A nanobody against a Pseudomonas DUF218 domain-containing protein

A protein surface that mixes exposed backbone with charged and greasy side chains poses a double problem. A partner must replace the water it strips from polar groups with hydrogen bonds of its own, while fitting closely over the hydrocarbon beside them. The target here, a DUF218 domain-containing protein from Pseudomonas, presents such a surface to a nanobody. All structures and binding outcomes below are computed predictions, and none comes from an assay.

Target sequence: MHSDSVTALVTQLFGADVLVPVDALIIMGSPHHIDEIAQAANIIIQITKPRVIIPSGYQGEAEALAHACIKRGAPAERFVLEQQARHTEENVRYSLALVNNLPGKQRVGYVCKNYASLRCRLTFERYRNGHECYGFTVNLFEEALEDFQRNPLFKQKLAGELKKVLNYSARGWIAPIPPNAAYTRADIEQLYGALAASQETLPIALR

Starting nanobody: EVQLVESGGGVVQPGGSLRLSCVASRISVRNSQMAWYRQTPGNQRDWLATIFPLGGKAYADSVKGRFTVSRDNAKNTVYLQMNSLRPEDTALYYCRDMQQGYWGQGTLVTVSS

Predicted complex (target, then binder):
């Protein structure tokens, strides 16, 4: 696979939606990088103006995200915690259950790490239940997404996510690729092969 | 199914203190996000304070430094300690379970000379 083609496909698969007004914003939990995620989430909150903000994750992740956002000026009264989710499928399913308590079809934004955005998008598509879902991302690396090949760890994260997408779709844990998508399962397999091959030259200490 | 019962309201002079109680049934306050609101005639309910499941707290600017939210897990009760009360604090006070959205019936606080 050509290097320019690899970068173009990664940018397409892991890109964010344009920031638009939403009714609810789900913030995907993480055991790490709470402050960085909260900083990005606060910018997204200011632009998308959600009426309900749902940090999601167990072991105190949801509350830590809420506190970090509120400390940075987010409107505390809009927060409703999802505290039980142990992984992405539960983050999506349990947080959408809270959204489903609202009347009618909702516009639902979600915030996730850019390298996880493909898996998040397919997970939301599986559970969206008539809601409109919009994916927003946090970049935790120095390099922009289109420059990911300059950072071996960024490349490693993307390869790991492609492997998860292939495995999870086979298990039915995420939605299949939409029939009108500009990419196929075969494109994802080929991209994974290209990224995994380049990882084999990295020292173990960098993995 | 969740039931919230507020108490502790009353008449107090400016500068005085009151402690409101909210006794919960069919939820544990330890594991719940609970909030206090107040309402004056003709207005929306205004958010005052939140206590998060792990003990974090947040306050509206109008009450920060004067009001304190807390809980007693053994009594399944959430409190609002209100100090340095002002006439503009006169309102009907509600507690709320934020996950399921249940409200209590309210307890009246009147601050007047």
């Amino acid at each position: 696979m050509h290097s320019d083609s690899v970068t173009a496909l990664v940018t397409q698969l892991f890109g964010a939606d344009v920031l638009v007004p939403v009714d609810a914003l789900i913030i995907m939990g993480s055991p790490h990088h709470i402050d960085e995620i909260a900083q990005a989430a606060n910018i997204i909150i200011q632009i998308t103006k959600p009426r309900v903000i749902i940090p999601s994750g167990y072991q105190g992740e949801a509350e830590a995200l809420a506190h970090a956002c509120i400390k940075r000026g987010a409107p505390a009264e809009r927060f409703v915690l999802e505290q039980q989710a142990r992984h992405t499928e539960e983050n999506v399913r349990y947080s959408l259950a809270l959204v489903n308590n609202l009347p009618g079809k909702q516009r639902v934004g979600y915030v996730c790490k850019n390298y996880a955005s493909l898996r998040c998008r397919l997970t939301f598509e599986r559970y969206r239940n008539g809601h409109e879902c919009y994916g927003f991302t946090v970049n935790l690396f120095e390099e922009a997404l289109e420059d990911f090949q300059r950072n071996p760890l960024f490349k490693q994260k993307l390869a790991g996510e492609l492997k998860k997408v292939l495995n999870y779709s086979a298990r039915g844990w995420i939605a299949p690729i939409p029939p009108n998508a500009a990419y196929t399962r075969a494109d994802i397999e080929q991209l994974y092969g290209a990224l995994a091959a380049s990882q084999e030259t990295l020292p173990i200490a960098l993995r | 199914e969740v039931q919230l019962v507020e108490s502790g309201g009353g008449v107090v002079q400016p500068g005085g203190s009151l402690r409101l109680s909210c006794v919960a049934s069919r939820i544990s306050v330890r594991n719940s996000q609970m909030a206090w609101y107040r309402q004056t005639p003709g207005n929306q309910r205004d958010w005052l304070a939140t206590i998060f499941p792990l003990g974090g707290k947040a306050y509206a600017d109008s009450v920060k430094g004067r009001f304190t939210v807390s809980r007693d897990n053994a009594k399944n009760t959430v409190y609002l300690q209100m100090n340095s009360l002002r006439p503009e604090d006169t309102a009907l006070y509600y507690c709320r379970d934020m996950q399921q959205g249940y409200w209590g019936q309210g307890t009246l606080v009147t601050v007047s000379s």

Residues are numbered sequentially along each chain, without an antibody numbering scheme. The target site includes the helical residues E63, H67, I70, A76 and E77 and a loop running through F79, V80, L81 and Q83. The nanobody meets the loop with N31 and Q33 of CDR1, approaches E63 and its surroundings with CDR2, and rests framework residue W47 against target A76 and E77. Every replacement is made in the nanobody, on the best design so far.

The first mutant combines N31→D and L54→G. The backbone of N31 hydrogen-bonds to target Q83, while L54 lies against target E63 and bonds to it through its backbone. Once both replacements are made, the predicted interaction is strengthened, and both are carried forward. G54 keeps the backbone bond, D31 only grazes Q83, and the nanobody's P53 eases away from Q83. In CDR3, Q99 gains a bond to the backbone of target L81. Removing hydrocarbon from beside a carboxylate may help, but the two effects cannot be separated.

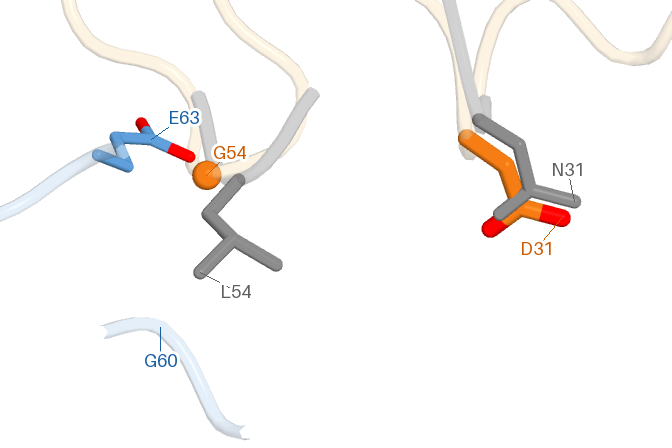
L54→G and N31→D near target G60 and E63, with old side chains in gray, new ones in orange and target residues in blue. Here and below, any dashes link polar atoms that lie close in one sampled model; the discussion ignores those that don't recur across predictions.

Q33→I replaces an amide that hydrogen-bonds to the backbone of target F79 and L81. For predicted binding, this is very harmful. No reliable bound arrangement emerges, probably because isoleucine has no polar side-chain group to offer the exposed backbone.

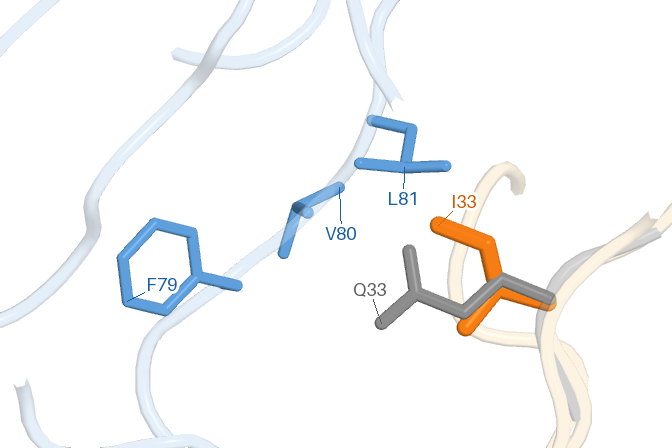
Q33→I laid onto the earlier pose, beside target F79, V80 and L81.

The next mutant pairs G54→S with M98→K. G54 bonds to target E63 through its backbone, and M98 in CDR3 brushes target E77, F79 and V80. Put simply, the pair is expected to make the nanobody stick much less tightly. Yet serine adds a side-chain bond to E63 and lysine bonds to the backbone of E77 and F79, although the Q99 bond to target L81 disappears. The cost of drawing a charged amine out of water may outweigh these gains, but neither replacement is isolated.

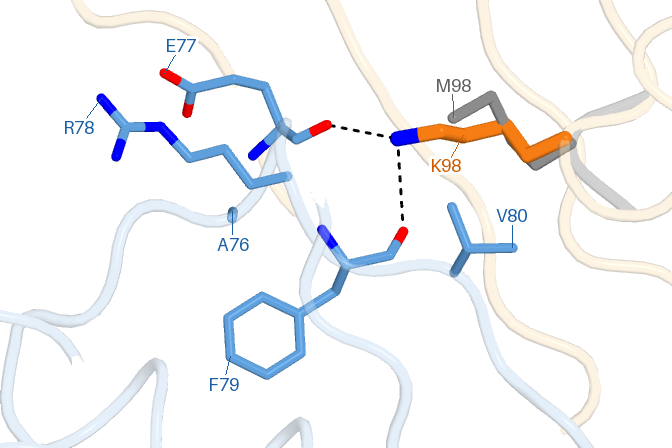
M98→K beside target A76, E77, R78, F79 and V80.

Q33→W puts a large ring in place of the amide that bonds to target F79 and L81. With this replacement, the modelled interaction is severely undermined. The nanobody adopts a different pose, with W33 against target R126, G172, A175 and P176. The indole presumably cannot fit or bond where glutamine does.

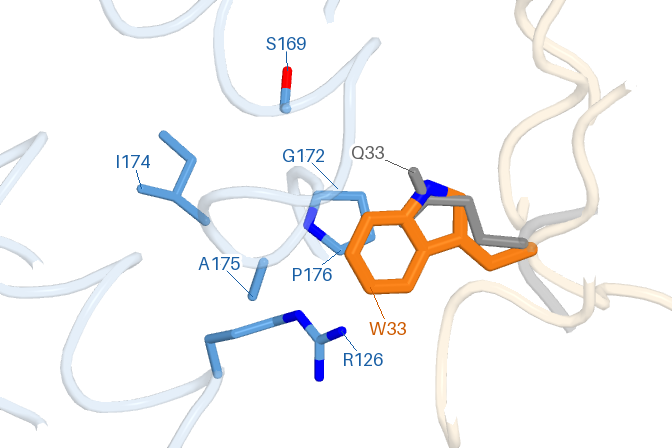
Q33→W with the old binder laid onto the new pose, near target R126, S169, G172, I174, A175 and P176.

G54→P alters the residue whose backbone bonds to target E63. The computed effect on binding is strongly harmful, and the complex has no dependable pose. Proline lacks the backbone NH that a carboxylate would accept a bond from, and its ring restricts the loop, so either property could be responsible.

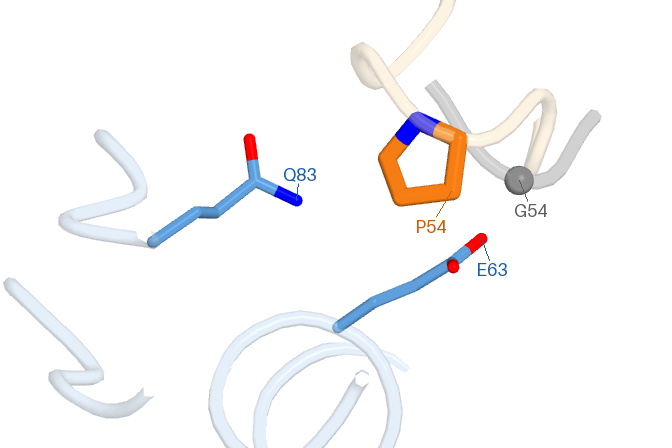
G54→P with target E63 and Q83.

F52→Q removes a ring that lies against target E63, H67, I70 and L81. The mutant is predicted to hold the target far less tightly, and it cannot be placed with confidence. A flexible polar amide is likely a poor substitute for a flat face covering isoleucine and leucine.

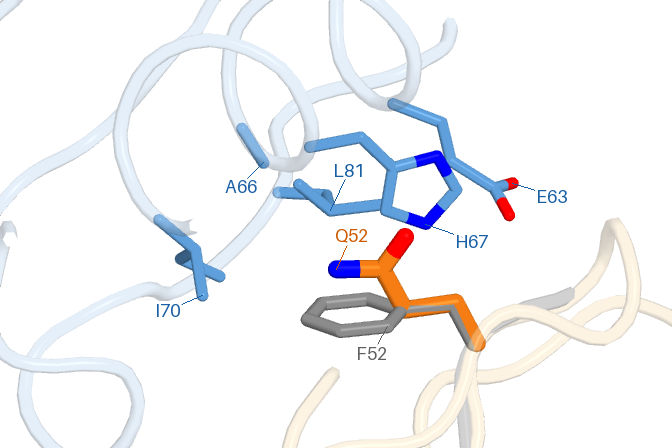
F52→Q laid onto the earlier pose, among target E63, A66, H67, I70 and L81.

The next mutant changes a run of glycines with G54→S, G55→L and G56→Q. G54 has its backbone bond to target E63, G55 skims E63, and G56 skims E63 and H67. Once these replacements are made, the computed interaction is strengthened, and all three are kept. S54 bonds to E63 through both backbone and side chain, Q56 lies against H67 and bonds to it, and L55 makes no lasting contact. Added contact and a less floppy loop are both plausible causes. Since S54 also appears in the weaker mutant with K98, it is no guarantee of improvement.

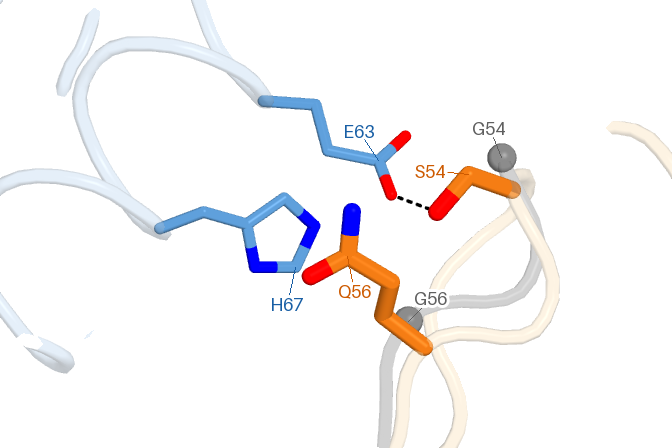
G54→S and G56→Q with target E63 and H67.

S54→G takes back just the serine, whose hydroxyl and backbone both bond to target E63. For modelled binding, the reversal is very harmful. G54 has no persistent contact, and Q99 loses its bond to target L81. Glycine serves in the earlier glycine-rich loop, so the need for serine seems to depend on its neighbours: beside L55 and Q56, the hydroxyl may hold the backbone against E63.

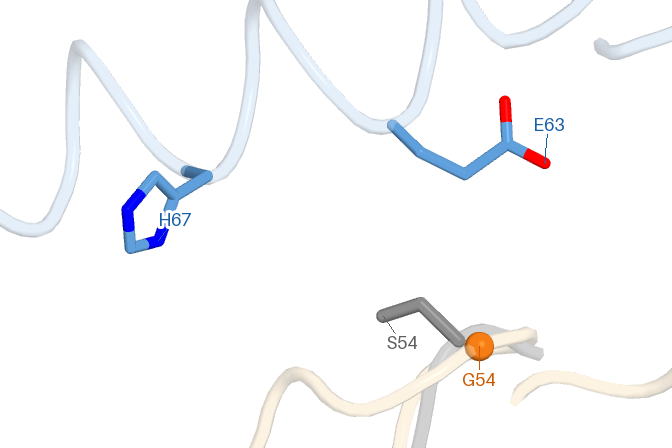
S54→G with target E63 and H67.

F52→T and S54→Y together replace the ring on target E63, H67, I70 and L81 and the serine bonded to E63. Put simply, the nanobody is expected to stick far less tightly. No convincing pose is found. Threonine may cover too little surface and tyrosine may be too long to bond as serine does, and either could suffice.

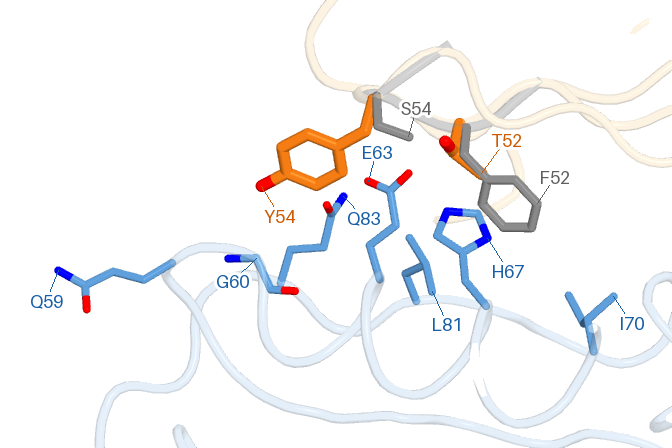
F52→T and S54→Y laid onto the earlier pose, near target Q59, G60, E63, H67, I70, L81 and Q83.

D31→Y changes a residue whose backbone, in the best design so far, bonds to target Q83. With tyrosine in place, the predicted interaction is undermined. The backbone bond survives and the ring finds no new partner, so the contacts do not explain the decline.

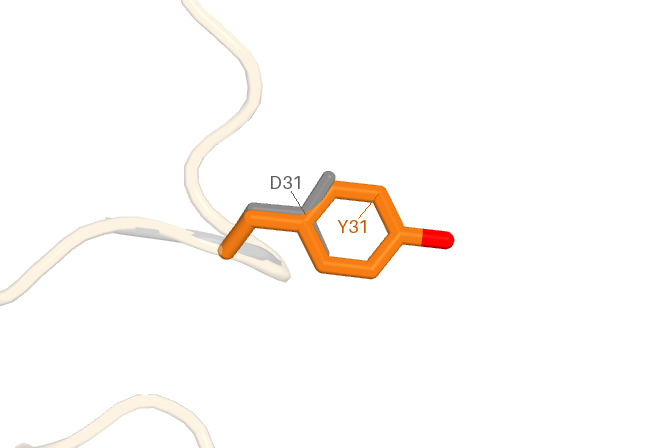
D31→Y, with no target residue close enough to be drawn.

Q33→I returns, now with A58→V. Q33 bonds to the backbone of target F79 and L81, and A58 just reaches target A76. For predicted binding, the combination is very harmful, leaving no trustworthy pose. This echoes Q33→I alone and says little about valine, except that it provides no rescue.

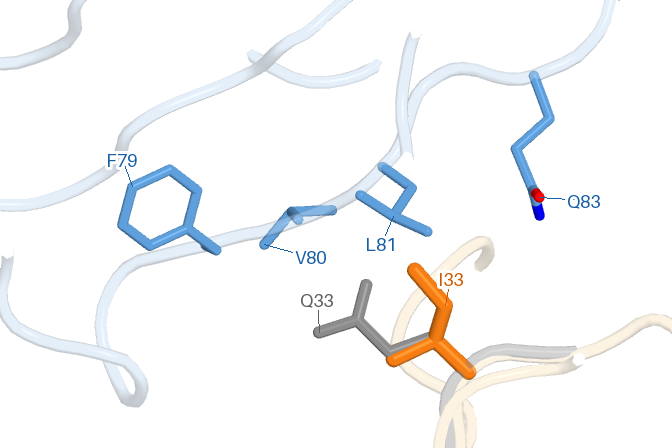
Q33→I laid onto the earlier pose, beside target F79, V80, L81 and Q83.

P53→S replaces a proline in only light contact with target E63, L81 and Q83. The nanobody is computed to stick much less tightly. Serine gains a hydrogen bond to E63, but D31 loses its backbone bond to Q83. The proline may matter mainly for the shape it gives CDR2 and the adjacent CDR1.

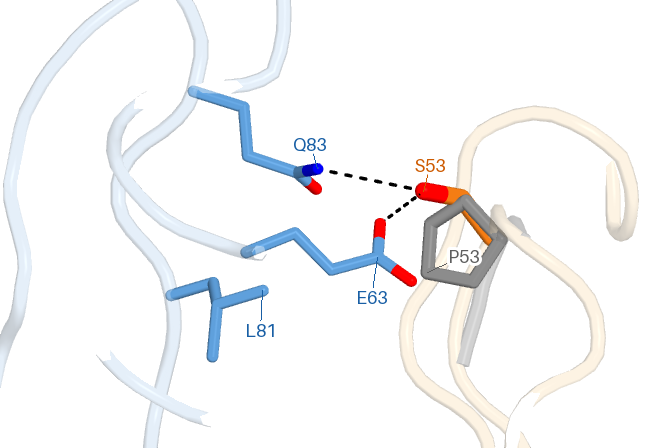
P53→S with target E63, L81 and Q83.

The next mutant joins D31→N to M98→K. D31 bonds through its backbone to target Q83, and M98 grazes target F79 and V80. Once both are replaced, the modelled interaction is weakened. N31 keeps the backbone bond, K98 bonds to the backbone of target E77, and the Q99 bond to target L81 is lost again. Both mutants containing K98 fare worse, which casts suspicion on lysine, though it never appears alone.

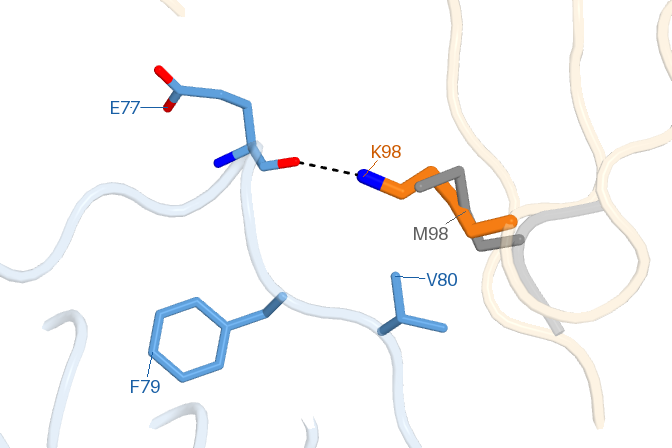
M98→K beside target E77, F79 and V80.

F52→L, P53→Y and Q99→I come together. F52 covers target E63, H67, I70 and L81, P53 lightly touches E63, L81 and Q83, and Q99 bonds to the L81 backbone. For computed binding, the set is very harmful, and no firm pose results. An aromatic face, a loop constraint and a polar group vanish at once, so the cause cannot be assigned.

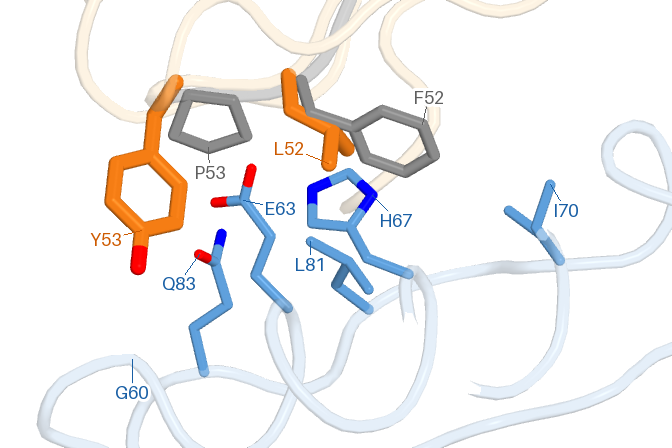
F52→L and P53→Y laid onto the earlier pose, near target G60, E63, H67, I70, L81 and Q83.

P53→A puts a methyl group in place of the ring that skims target E63, L81 and Q83. Put simply, the nanobody is predicted to stick far less tightly. Alanine only brushes E63, and the D31 bond to target Q83 disappears, as it does with serine. That a polar and a nonpolar substitute behave alike supports a structural role for proline.

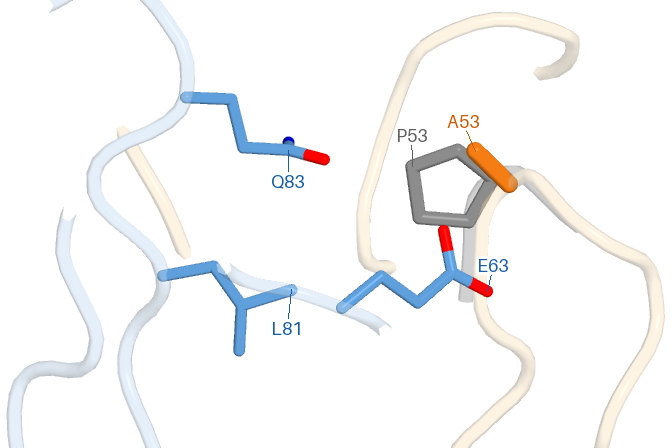
P53→A with target E63, L81 and Q83.

Q56→F exchanges an amide that lies against target H67 and bonds to it for an aromatic ring. Once this replacement is made, the predicted interaction is strengthened, and it is carried forward. F56 rests on both H67 and target I70. The gain comes despite the loss of the amide's bond, the contact of F52 with H67 and the Q99 bond to target L81. Covering this part of the helix with a ring appears to be worth more, and the Q99 bond is evidently dispensable here.

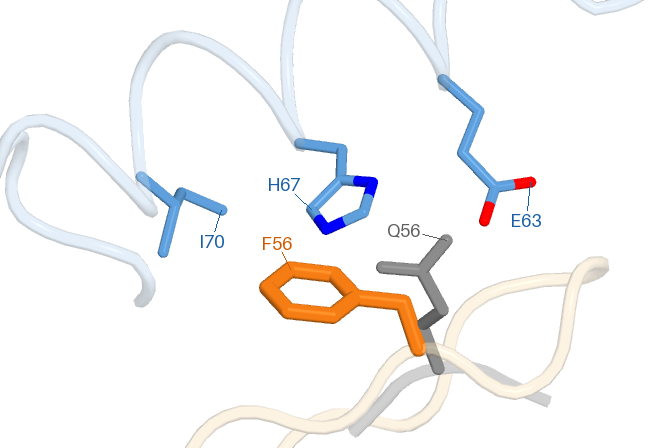
Q56→F with target E63, H67 and I70.

S54→L and F56→G restore two starting residues, removing the hydroxyl bonded to target E63 and the ring on H67 and I70. For modelled binding, this is very harmful. L54 lies against E63, the backbones of nanobody residues 54, 55 and 56 all bond to it, and Q99 regains its bond to target L81. These contacts apparently cannot make up for the two side chains lost.

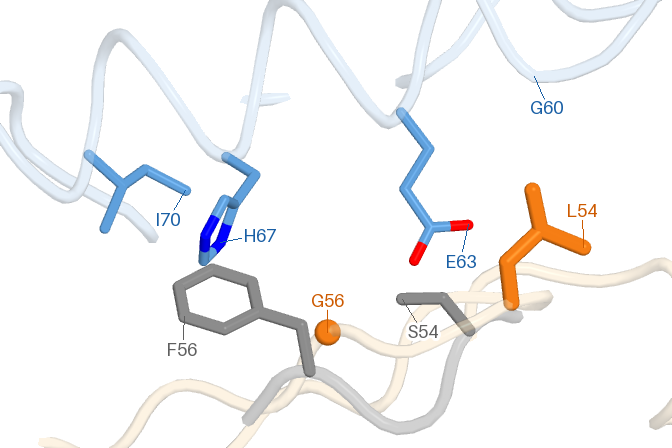
S54→L and F56→G with target G60, E63, H67 and I70.

P53→K is paired with Q99→N. P53 makes glancing contact with target E63, L81 and Q83, and Q99 with target L81, Q83 and L98. The mutant is expected to stick much less tightly. N99 bonds to the L81 backbone, but K53 merely grazes E63 and Q83, and D31 loses its bond to Q83. The pattern matches the serine and alanine mutants, making loss of proline the likelier cause.

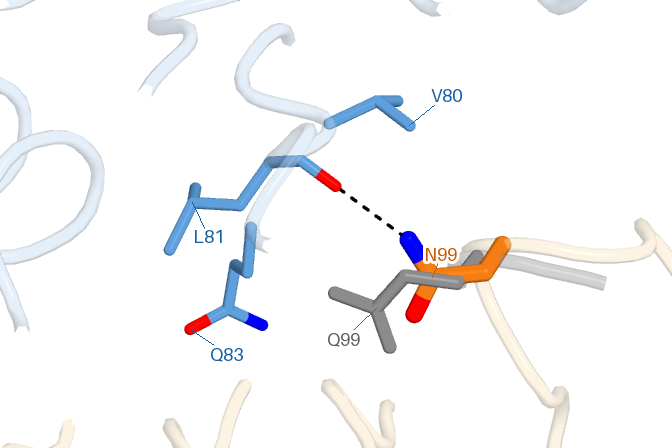
Q99→N with target V80, L81 and Q83.

The best design overall is the one produced by Q56→F. It differs from the start by N31→D, L54→S, G55→L and G56→F, has a confidently modelled interface, and is predicted to bind far better than the starting nanobody.

Final nanobody: EVQLVESGGGVVQPGGSLRLSCVASRISVRDSQMAWYRQTPGNQRDWLATIFPSLFKAYADSVKGRFTVSRDNAKNTVYLQMNSLRPEDTALYYCRDMQQGYWGQGTLVTVSS

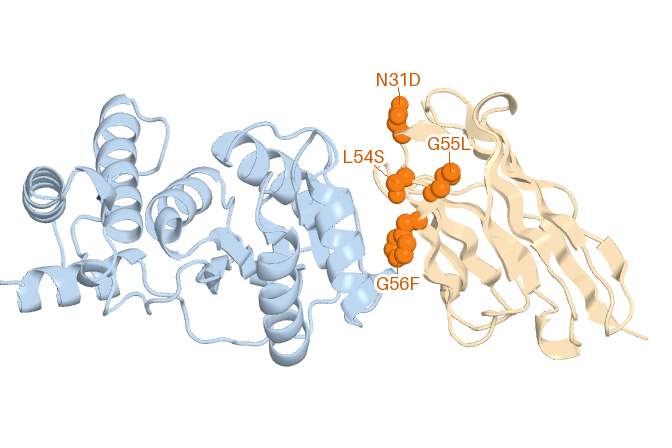
The whole final complex, with the target in pale blue, the nanobody in pale orange and side chains that differ from the start as orange spheres.

The predictions favor a binder that matches each part of this site with its own chemistry. The exposed backbone of target F79 and L81 calls for the amide of Q33, and target E63 for a small hydroxyl and a free backbone NH at position 54, at least beside L55 and Q56 or F56. The patch formed by target H67, I70 and L81 suits the aromatic rings of F52 and F56, while W47, never varied, covers target A76 and E77. Proline is preferred at 53, probably for loop shape. Position 31 bonds to target Q83 through its backbone, with aspartate favored over tyrosine for reasons the contacts leave open.

The predictions disfavor hydrophobic side chains at 33, loss of the ring at 52 or 53, proline at 54 and, less certainly, lysine at 98. They also caution against judging a design by its hydrogen bonds alone, since several mutants gain one and fare worse, whereas phenylalanine at 56 gives one up and improves predicted binding.